Biochemist: A proline sits on a strand of the target, bacterial large ribosomal subunit protein uL23, with a tryptophan from an 83-residue minibinder modelled against it.

The target is: MSTELLKLIKKPLVTEKNATLMAEHNQYAFEVDYDANRPQIKRAIEKIFNVKVERVRTMIVRGKTKTYRSKKNKRPNWKKAYVTLQEGSKIEIFQGV

The starting binder is: DEEELRREIRETIRLNERVADLINEVIDTGSKRVLEEAKRNYEEFRSKLISAMRRYPSPVLDYLAMALGWAAYRISALAEELQ

The two are predicted to dock like this:
């Protein structure tokens, strides 16, 4: 198994808003590798979850600077992807569906 | 009540973030020690999520279940690779 695929999709972005988008619009949000492009993300999601992707949108999210006890901690900029699945395609839960 | 449910959801979301961060660190470093930590945190995440799902149907919990599945898949793949 190539770790490159595992690195490309870093995590689902879990919020109530994103859960609603999943339920109502078949749309999922992920943090992805900063250098990933839309075709790479589409193919990865299709392979990982065995689904057909209709559309991928990406954006760069600015990392915020935090000061903690006079130390500066800035999260680096990161890439977010919104993935819309084709009608009739859903990501199935590995252990319960 | 309602406040307890929201607290449990927030705690479960935090566990997902921690597990994801640990898995991503294993990918970056190849550390077996970090992988064992990821496995322990995954078990806590799984336990909390299952408990919450049995009591409360919610789209957030369904989304977290997808996140749990992705975490399980990556941990299994990394364990095989790092043997």
């Amino acid at each position: 198994m190539s770790t490159e695929l595992l690195k490309l999709i870093k995590k689902p972005l879990v919020t109530e808003k994103n859960a609603t988008l999943m339920a109502e619009h078949n749309q999922y949000a992920f943090e992805v590798d900063y250098d990933a492009n839309r075709p790479q993300i589409k193919r990865a999601i299709e392979k990982i979850f065995n689904v057909k992707v209709e559309r991928v949108r990406t954006m760069i999210v600015r990392g915020k600077t935090k000061t903690y006890r006079s130390k500066k901690n800035k999260r680096p900029n990161w890439k977010k992807a919104y993935v819309t699945l084709q009608e009739g395609s859903k990501i199935e839960i590995f252990q319960g569906v | 009540d309602e406040e307890e449910l929201r607290r449990e959801i927030r705690e479960t979301i935090r566990l997902n973030e921690r597990v994801a961060d640990l898995i991503n660190e294993v990918i970056d470093t190849g550390s077996k020690r970090v992988l064992e930590e990821a496995k322990r945190n995954y078990e806590e995440f799984r336990s909390k999520l299952i408990s919450a799902m049995r009591r409360y149907p919610s789209p957030v919990l369904d989304y977290l279940a997808m996140a749990l599945g992705w975490a399980a898949y990556r941990i299994s793949a990394l364990a095989e690779e790092l043997q």

How do they meet?

Structural biologist: That proline is target Pro12, covered by Met66, Ala67 and Trp70 on binder helix 3. Helix 1 runs past target Val14, Lys11 and Leu6. Every structure here is computed, and every verdict on binding is a prediction from a modelled interface rather than a measurement. Each round tests a mutation against the incumbent, the best design so far.

Biochemist: What does P59D do in helix 3?

Structural biologist: Computed binding goes down. Pro59 rests on target Ala19, whereas aspartate meets target Ala23 and the binder shifts. Binder Arg10 gains a salt bridge to target Glu16, but binder Glu17 loses its bridge to target Lys11.

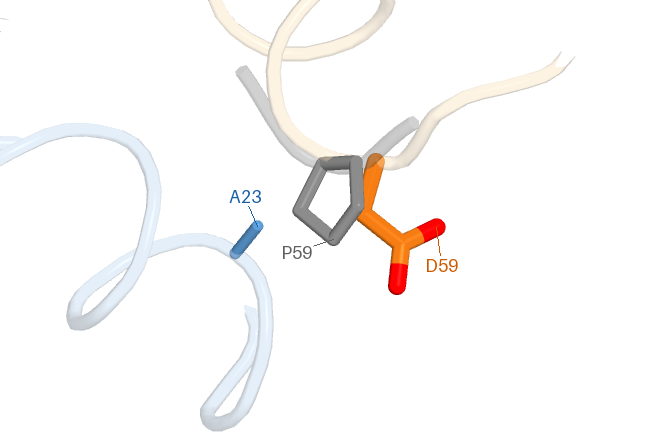
P59D beside target Ala23, with the old binder overlaid on the new pose, the old side chain gray, the new one orange and target residues blue. Dashes in these pictures mark polar contacts in a single prediction; the text counts only contacts that most of the models share.

Biochemist: And N16D, in helix 1?

Structural biologist: It lowers computed binding. Both side chains only graze target Pro12 and Val14, and the salt bridge to target Lys11 disappears. A negative charge may be unwelcome beside this nonpolar patch.

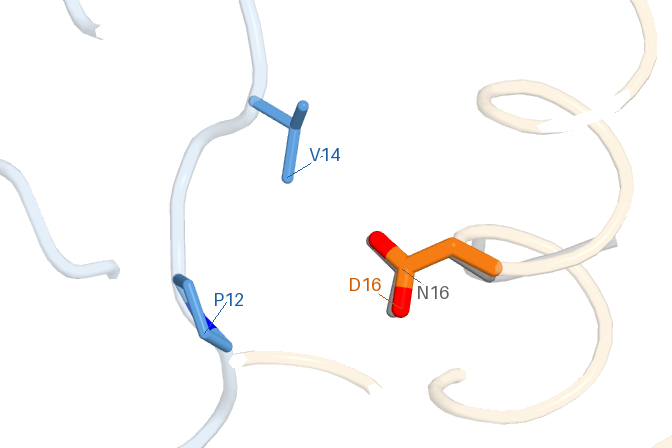
N16D near target Pro12 and Val14.

Biochemist: How does L64V fare in helix 3?

Structural biologist: Computed binding drops. Leucine sits against target Val14, which the shorter valine hardly reaches, so length probably matters. Binder Trp70 also loses its hydrogen bond to the backbone of target Ile9.

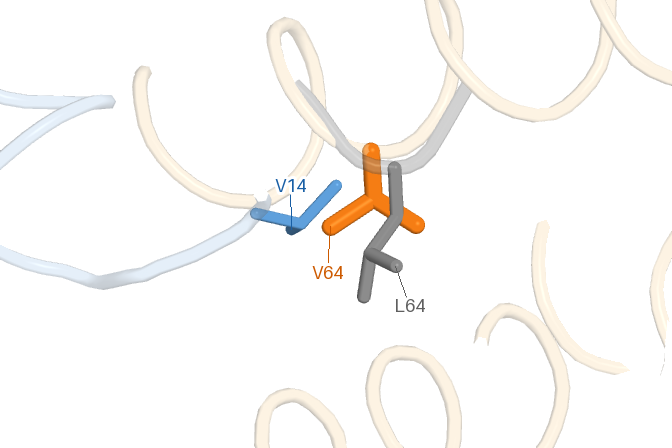
L64V beside target Val14.

Biochemist: What about its neighbor, with Y63V?

Structural biologist: Computed binding goes down sharply. Tyr63 spreads across target Val14, Asn18, Ala19, Met22 and Tyr28, and hydrogen-bonds to the backbone of target Ala29. Valine keeps target Val14 and Tyr28 and picks up Ala23, but the hydrogen bond goes and the binder moves.

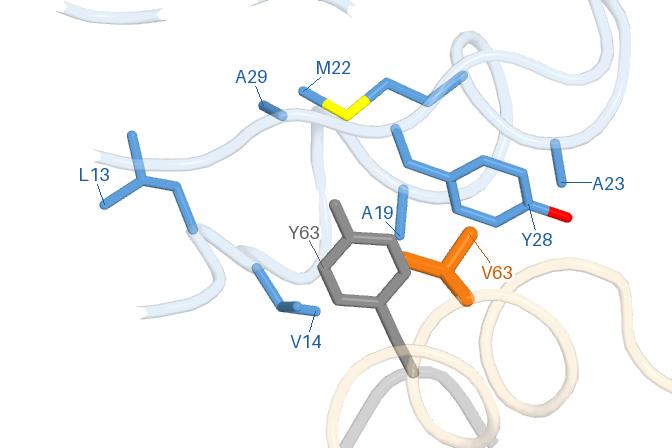
Y63V among target Val14, Ala19, Met22, Ala23, Tyr28 and Ala29.

Biochemist: And Y63K?

Structural biologist: That also brings a large fall in computed binding. Lysine reaches target Val14, Met22, Ala23 and Tyr28 and bonds to the backbone of target Gln27. The pose changes, though, and binder Ile27 leaves target Leu6 and Lys7. A flexible, charged chain seems a poor substitute for the ring.

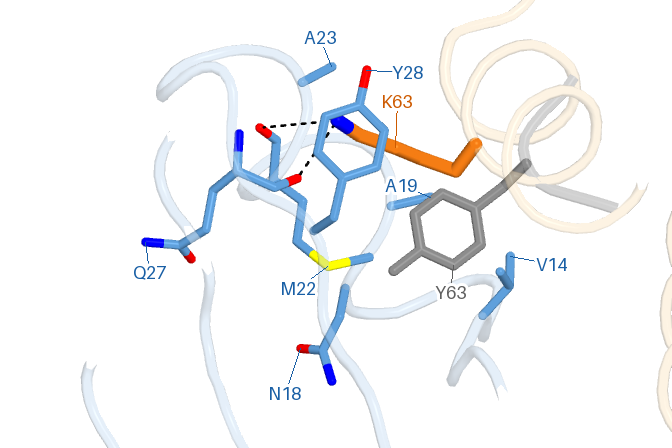
Y63K among target Val14, Met22, Ala23, Gln27 and Tyr28.

Biochemist: What happens with Y63G?

Structural biologist: Computed binding falls steeply. With no side chain, glycine only skims target Val14 and Met22. Together, these replacements suggest that the site favors tyrosine's combination of broad aromatic surface and hydrogen bonding.

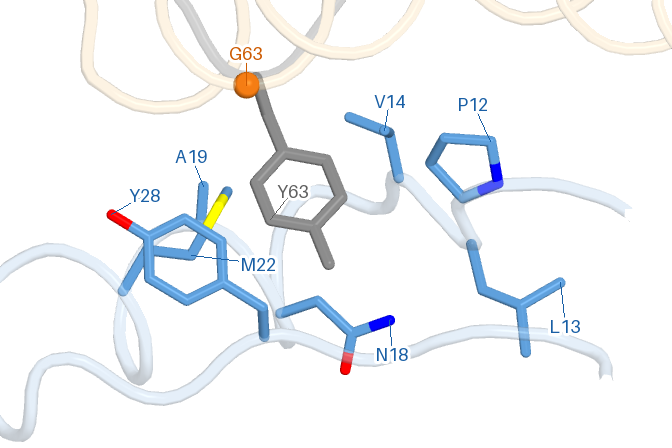
Y63G with target Val14, Asn18, Ala19, Met22 and Tyr28.

Biochemist: Back at position 64, what does L64R do?

Structural biologist: It sends computed binding far down. Arginine still touches target Val14 and adds a hydrogen bond to its backbone, but binder Ile13 loses that valine and binder Ala65 loses target Ile93. Given the L64V result, I infer that both leucine's size and its nonpolar character matter.

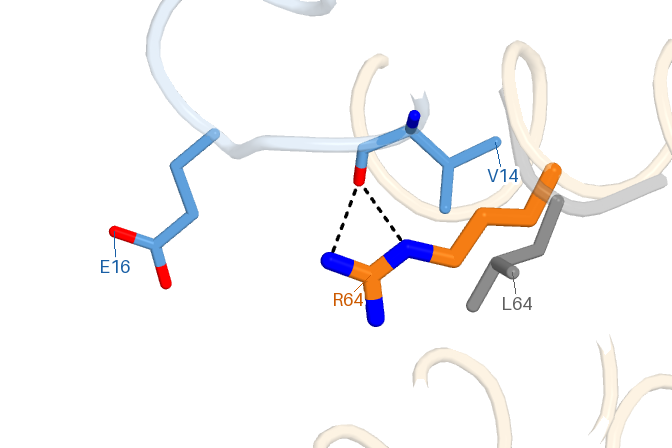
L64R near target Val14 and Glu16.

Biochemist: And D62F, on the same helix?

Structural biologist: Computed binding declines. Aspartate lies at the fringe of target Met22 and Ile93, while phenylalanine settles onto Ile93, and binder Met66 gains target Phe49. These added contacts don't explain the decline.

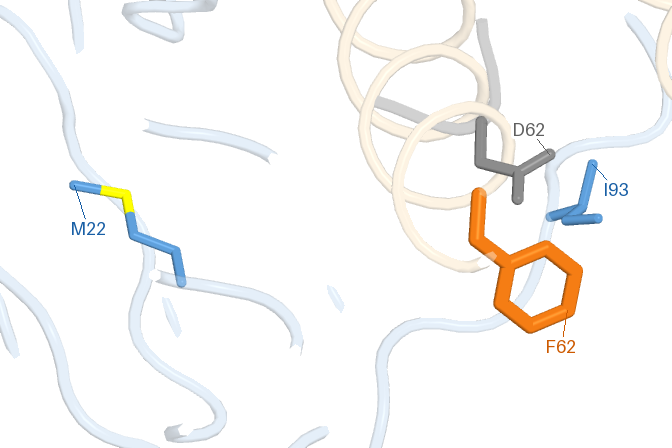
D62F beside target Met22 and Ile93.

Biochemist: What comes of N16H, in helix 1?

Structural biologist: Computed binding goes up, and this becomes the incumbent. Where asparagine only brushes target Pro12 and Val14, histidine lies against both and hydrogen-bonds to the proline's backbone. Its largely neutral ring plausibly fills the gap without the charge that aspartate brings.

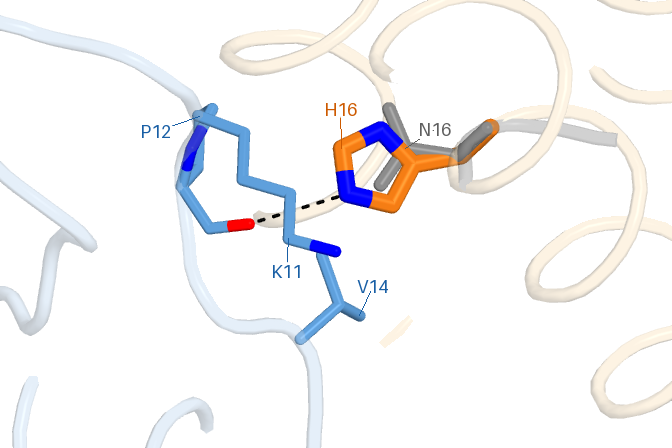
N16H with target Lys11, Pro12 and Val14.

Biochemist: With His16 carried forward, how does A67I fare in helix 3?

Structural biologist: There is a large drop in computed binding. Either residue contacts target Pro12, but with isoleucine present, binder Met66 loses that proline. The branched side chain probably crowds a close fit.

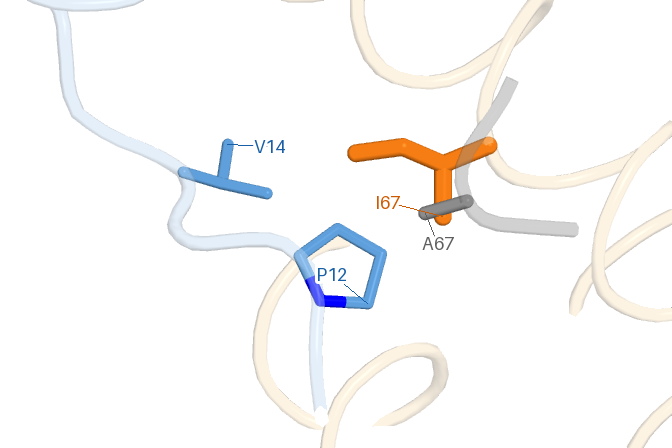
A67I beside target Pro12 and Val14.

Biochemist: What about G69N, further along?

Structural biologist: Computed binding stays about level, so the incumbent stands. Glycine has no lasting partner, whereas asparagine meets target Phe49 and bonds to the backbone of target Glu92. Binder Pro59 meanwhile loses target Ala19, and the new contacts bring no net benefit.

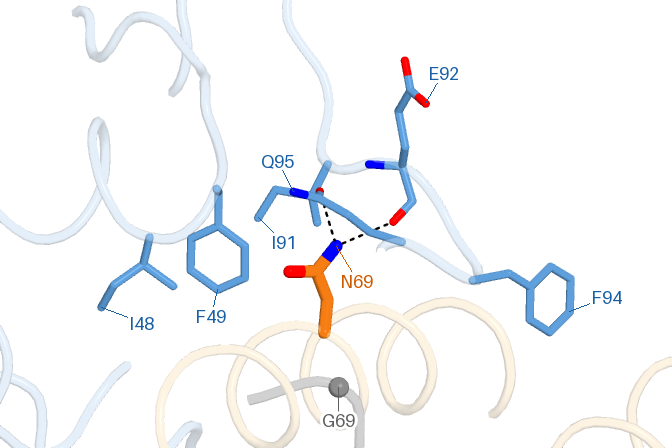
G69N near target Ile48, Phe49, Ile91 and Glu92.

Biochemist: And L68A, next door?

Structural biologist: It makes little difference to computed binding and isn't kept. Neither side chain steadily touches the target. Elsewhere, binder Ala72 gains target Val97 and binder Tyr63 gains target Leu13, while binder His16 loses its hydrogen bond, changes that may cancel.

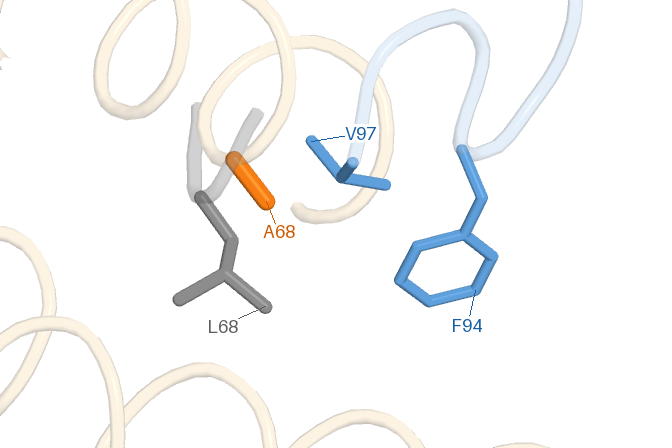
L68A with target Phe94 and Val97.

Biochemist: What does I13W do in helix 1?

Structural biologist: Computed binding goes down a long way. Tryptophan keeps isoleucine's contact with target Val14 and adds Thr15, but binder His16 and Asn24 lose their hydrogen bonds to the backbone of target Pro12 and Lys10. The bulky ring may disturb how the helix sits along the strand.

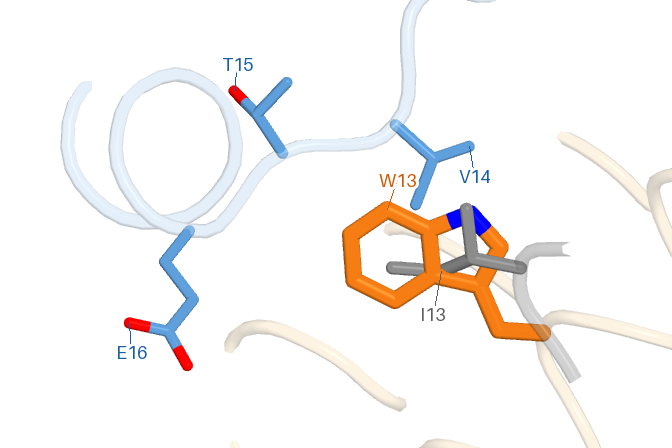
I13W beside target Val14, Thr15 and Glu16.

Biochemist: How about R74Q, in helix 3?

Structural biologist: This raises computed binding, so Gln74 joins His16 in the incumbent. Arginine hydrogen-bonds to the backbone of target Leu6 and Lys10, while glutamine retains only the bond and packing at Leu6. The contacts alone don't explain the gain, though removing a positive charge near the target's lysines may help.

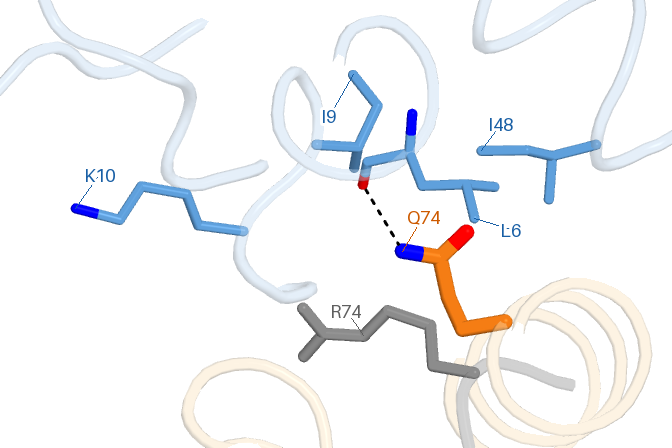
R74Q among target Leu6, Ile9, Lys10 and Ile48.

Biochemist: What does L68A do on this incumbent?

Structural biologist: Again computed binding hardly moves, and leucine stays. Position 68 has no stable target contact either way, although binder Glu81 gains a hydrogen bond to target Thr3.

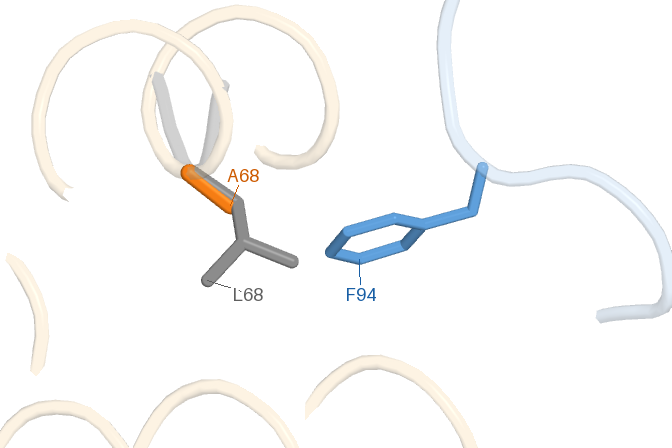
L68A near target Phe94.

Biochemist: And D62N?

Structural biologist: Computed binding is essentially unchanged, so aspartate remains. Both residues only glance off target Met22 and Ile93, suggesting that the charge here matters little.

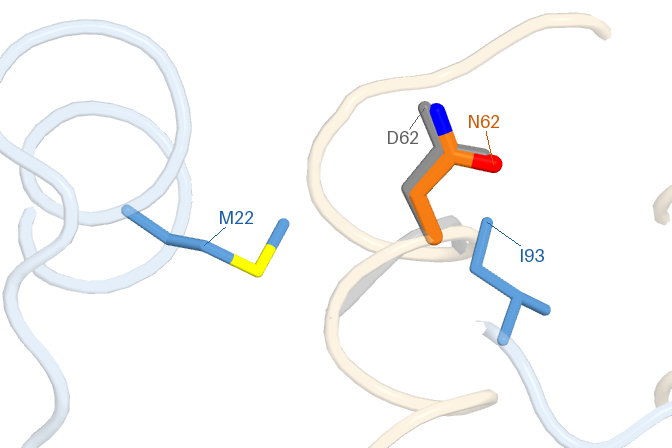
D62N beside target Met22 and Ile93.

Biochemist: What about P59I?

Structural biologist: Computed binding holds about steady, and the mutation is left behind. In this incumbent, proline scarcely reaches target Ala19 and Met22, while isoleucine rests on target Ala19 and Ala23. However, binder His16 loses target Val14 and binder Tyr63 trades some of its contacts, perhaps offsetting the added packing.

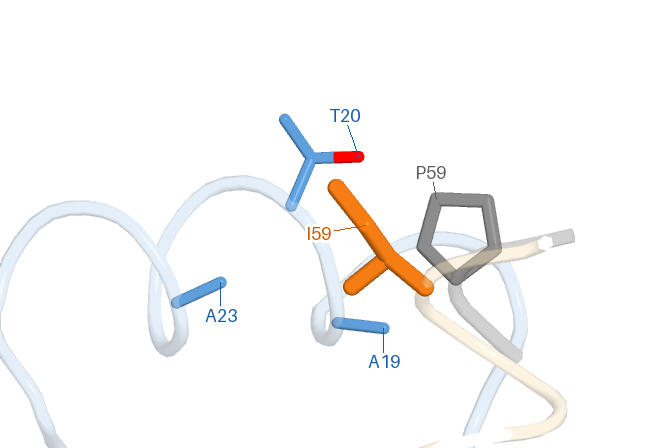
P59I near target Ala19, Thr20 and Ala23.

Biochemist: Which design is best overall?

Structural biologist: The one carrying N16H and R74Q. Its computed binding is far above the starting design's, and its interface is predicted with confidence.

Its sequence is: DEEELRREIRETIRLHERVADLINEVIDTGSKRVLEEAKRNYEEFRSKLISAMRRYPSPVLDYLAMALGWAAYQISALAEELQ

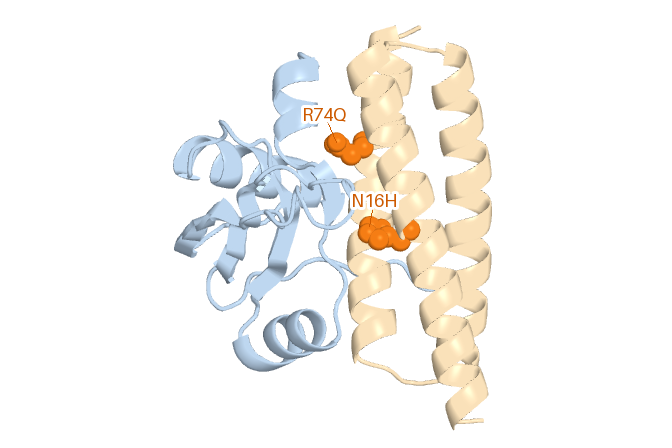
The whole final complex, with the target pale blue, the binder pale orange and the side chains changed by N16H and R74Q as orange spheres.

Biochemist: So what does this target want from a binder?

Structural biologist: The predictions favor closely fitted packing around target Pro12 and Val14, along with hydrogen bonds to the nearby backbone. On binder helix 3, that means tyrosine at 63, leucine at 64 and a small alanine at 67. Binder Met66 and Trp70 cover target Pro12 and Phe49, though no round tests them.

On helix 1, the predictions favor isoleucine at 13 and a histidine at 16 that both packs and hydrogen-bonds, with binder Glu17 pairing with target Lys11. At binder position 74, neutral glutamine is preferred to arginine beside target Leu6.

They disfavor aspartate at binder positions 16 and 59, extra bulk at 13, 62 and 67, a shorter or charged residue at 64, and loss of the ring at 63. L68A, G69N, D62N and P59I are tolerated without predicted gain. An added contact is therefore best judged by whether the rest of the modelled interface stays in place.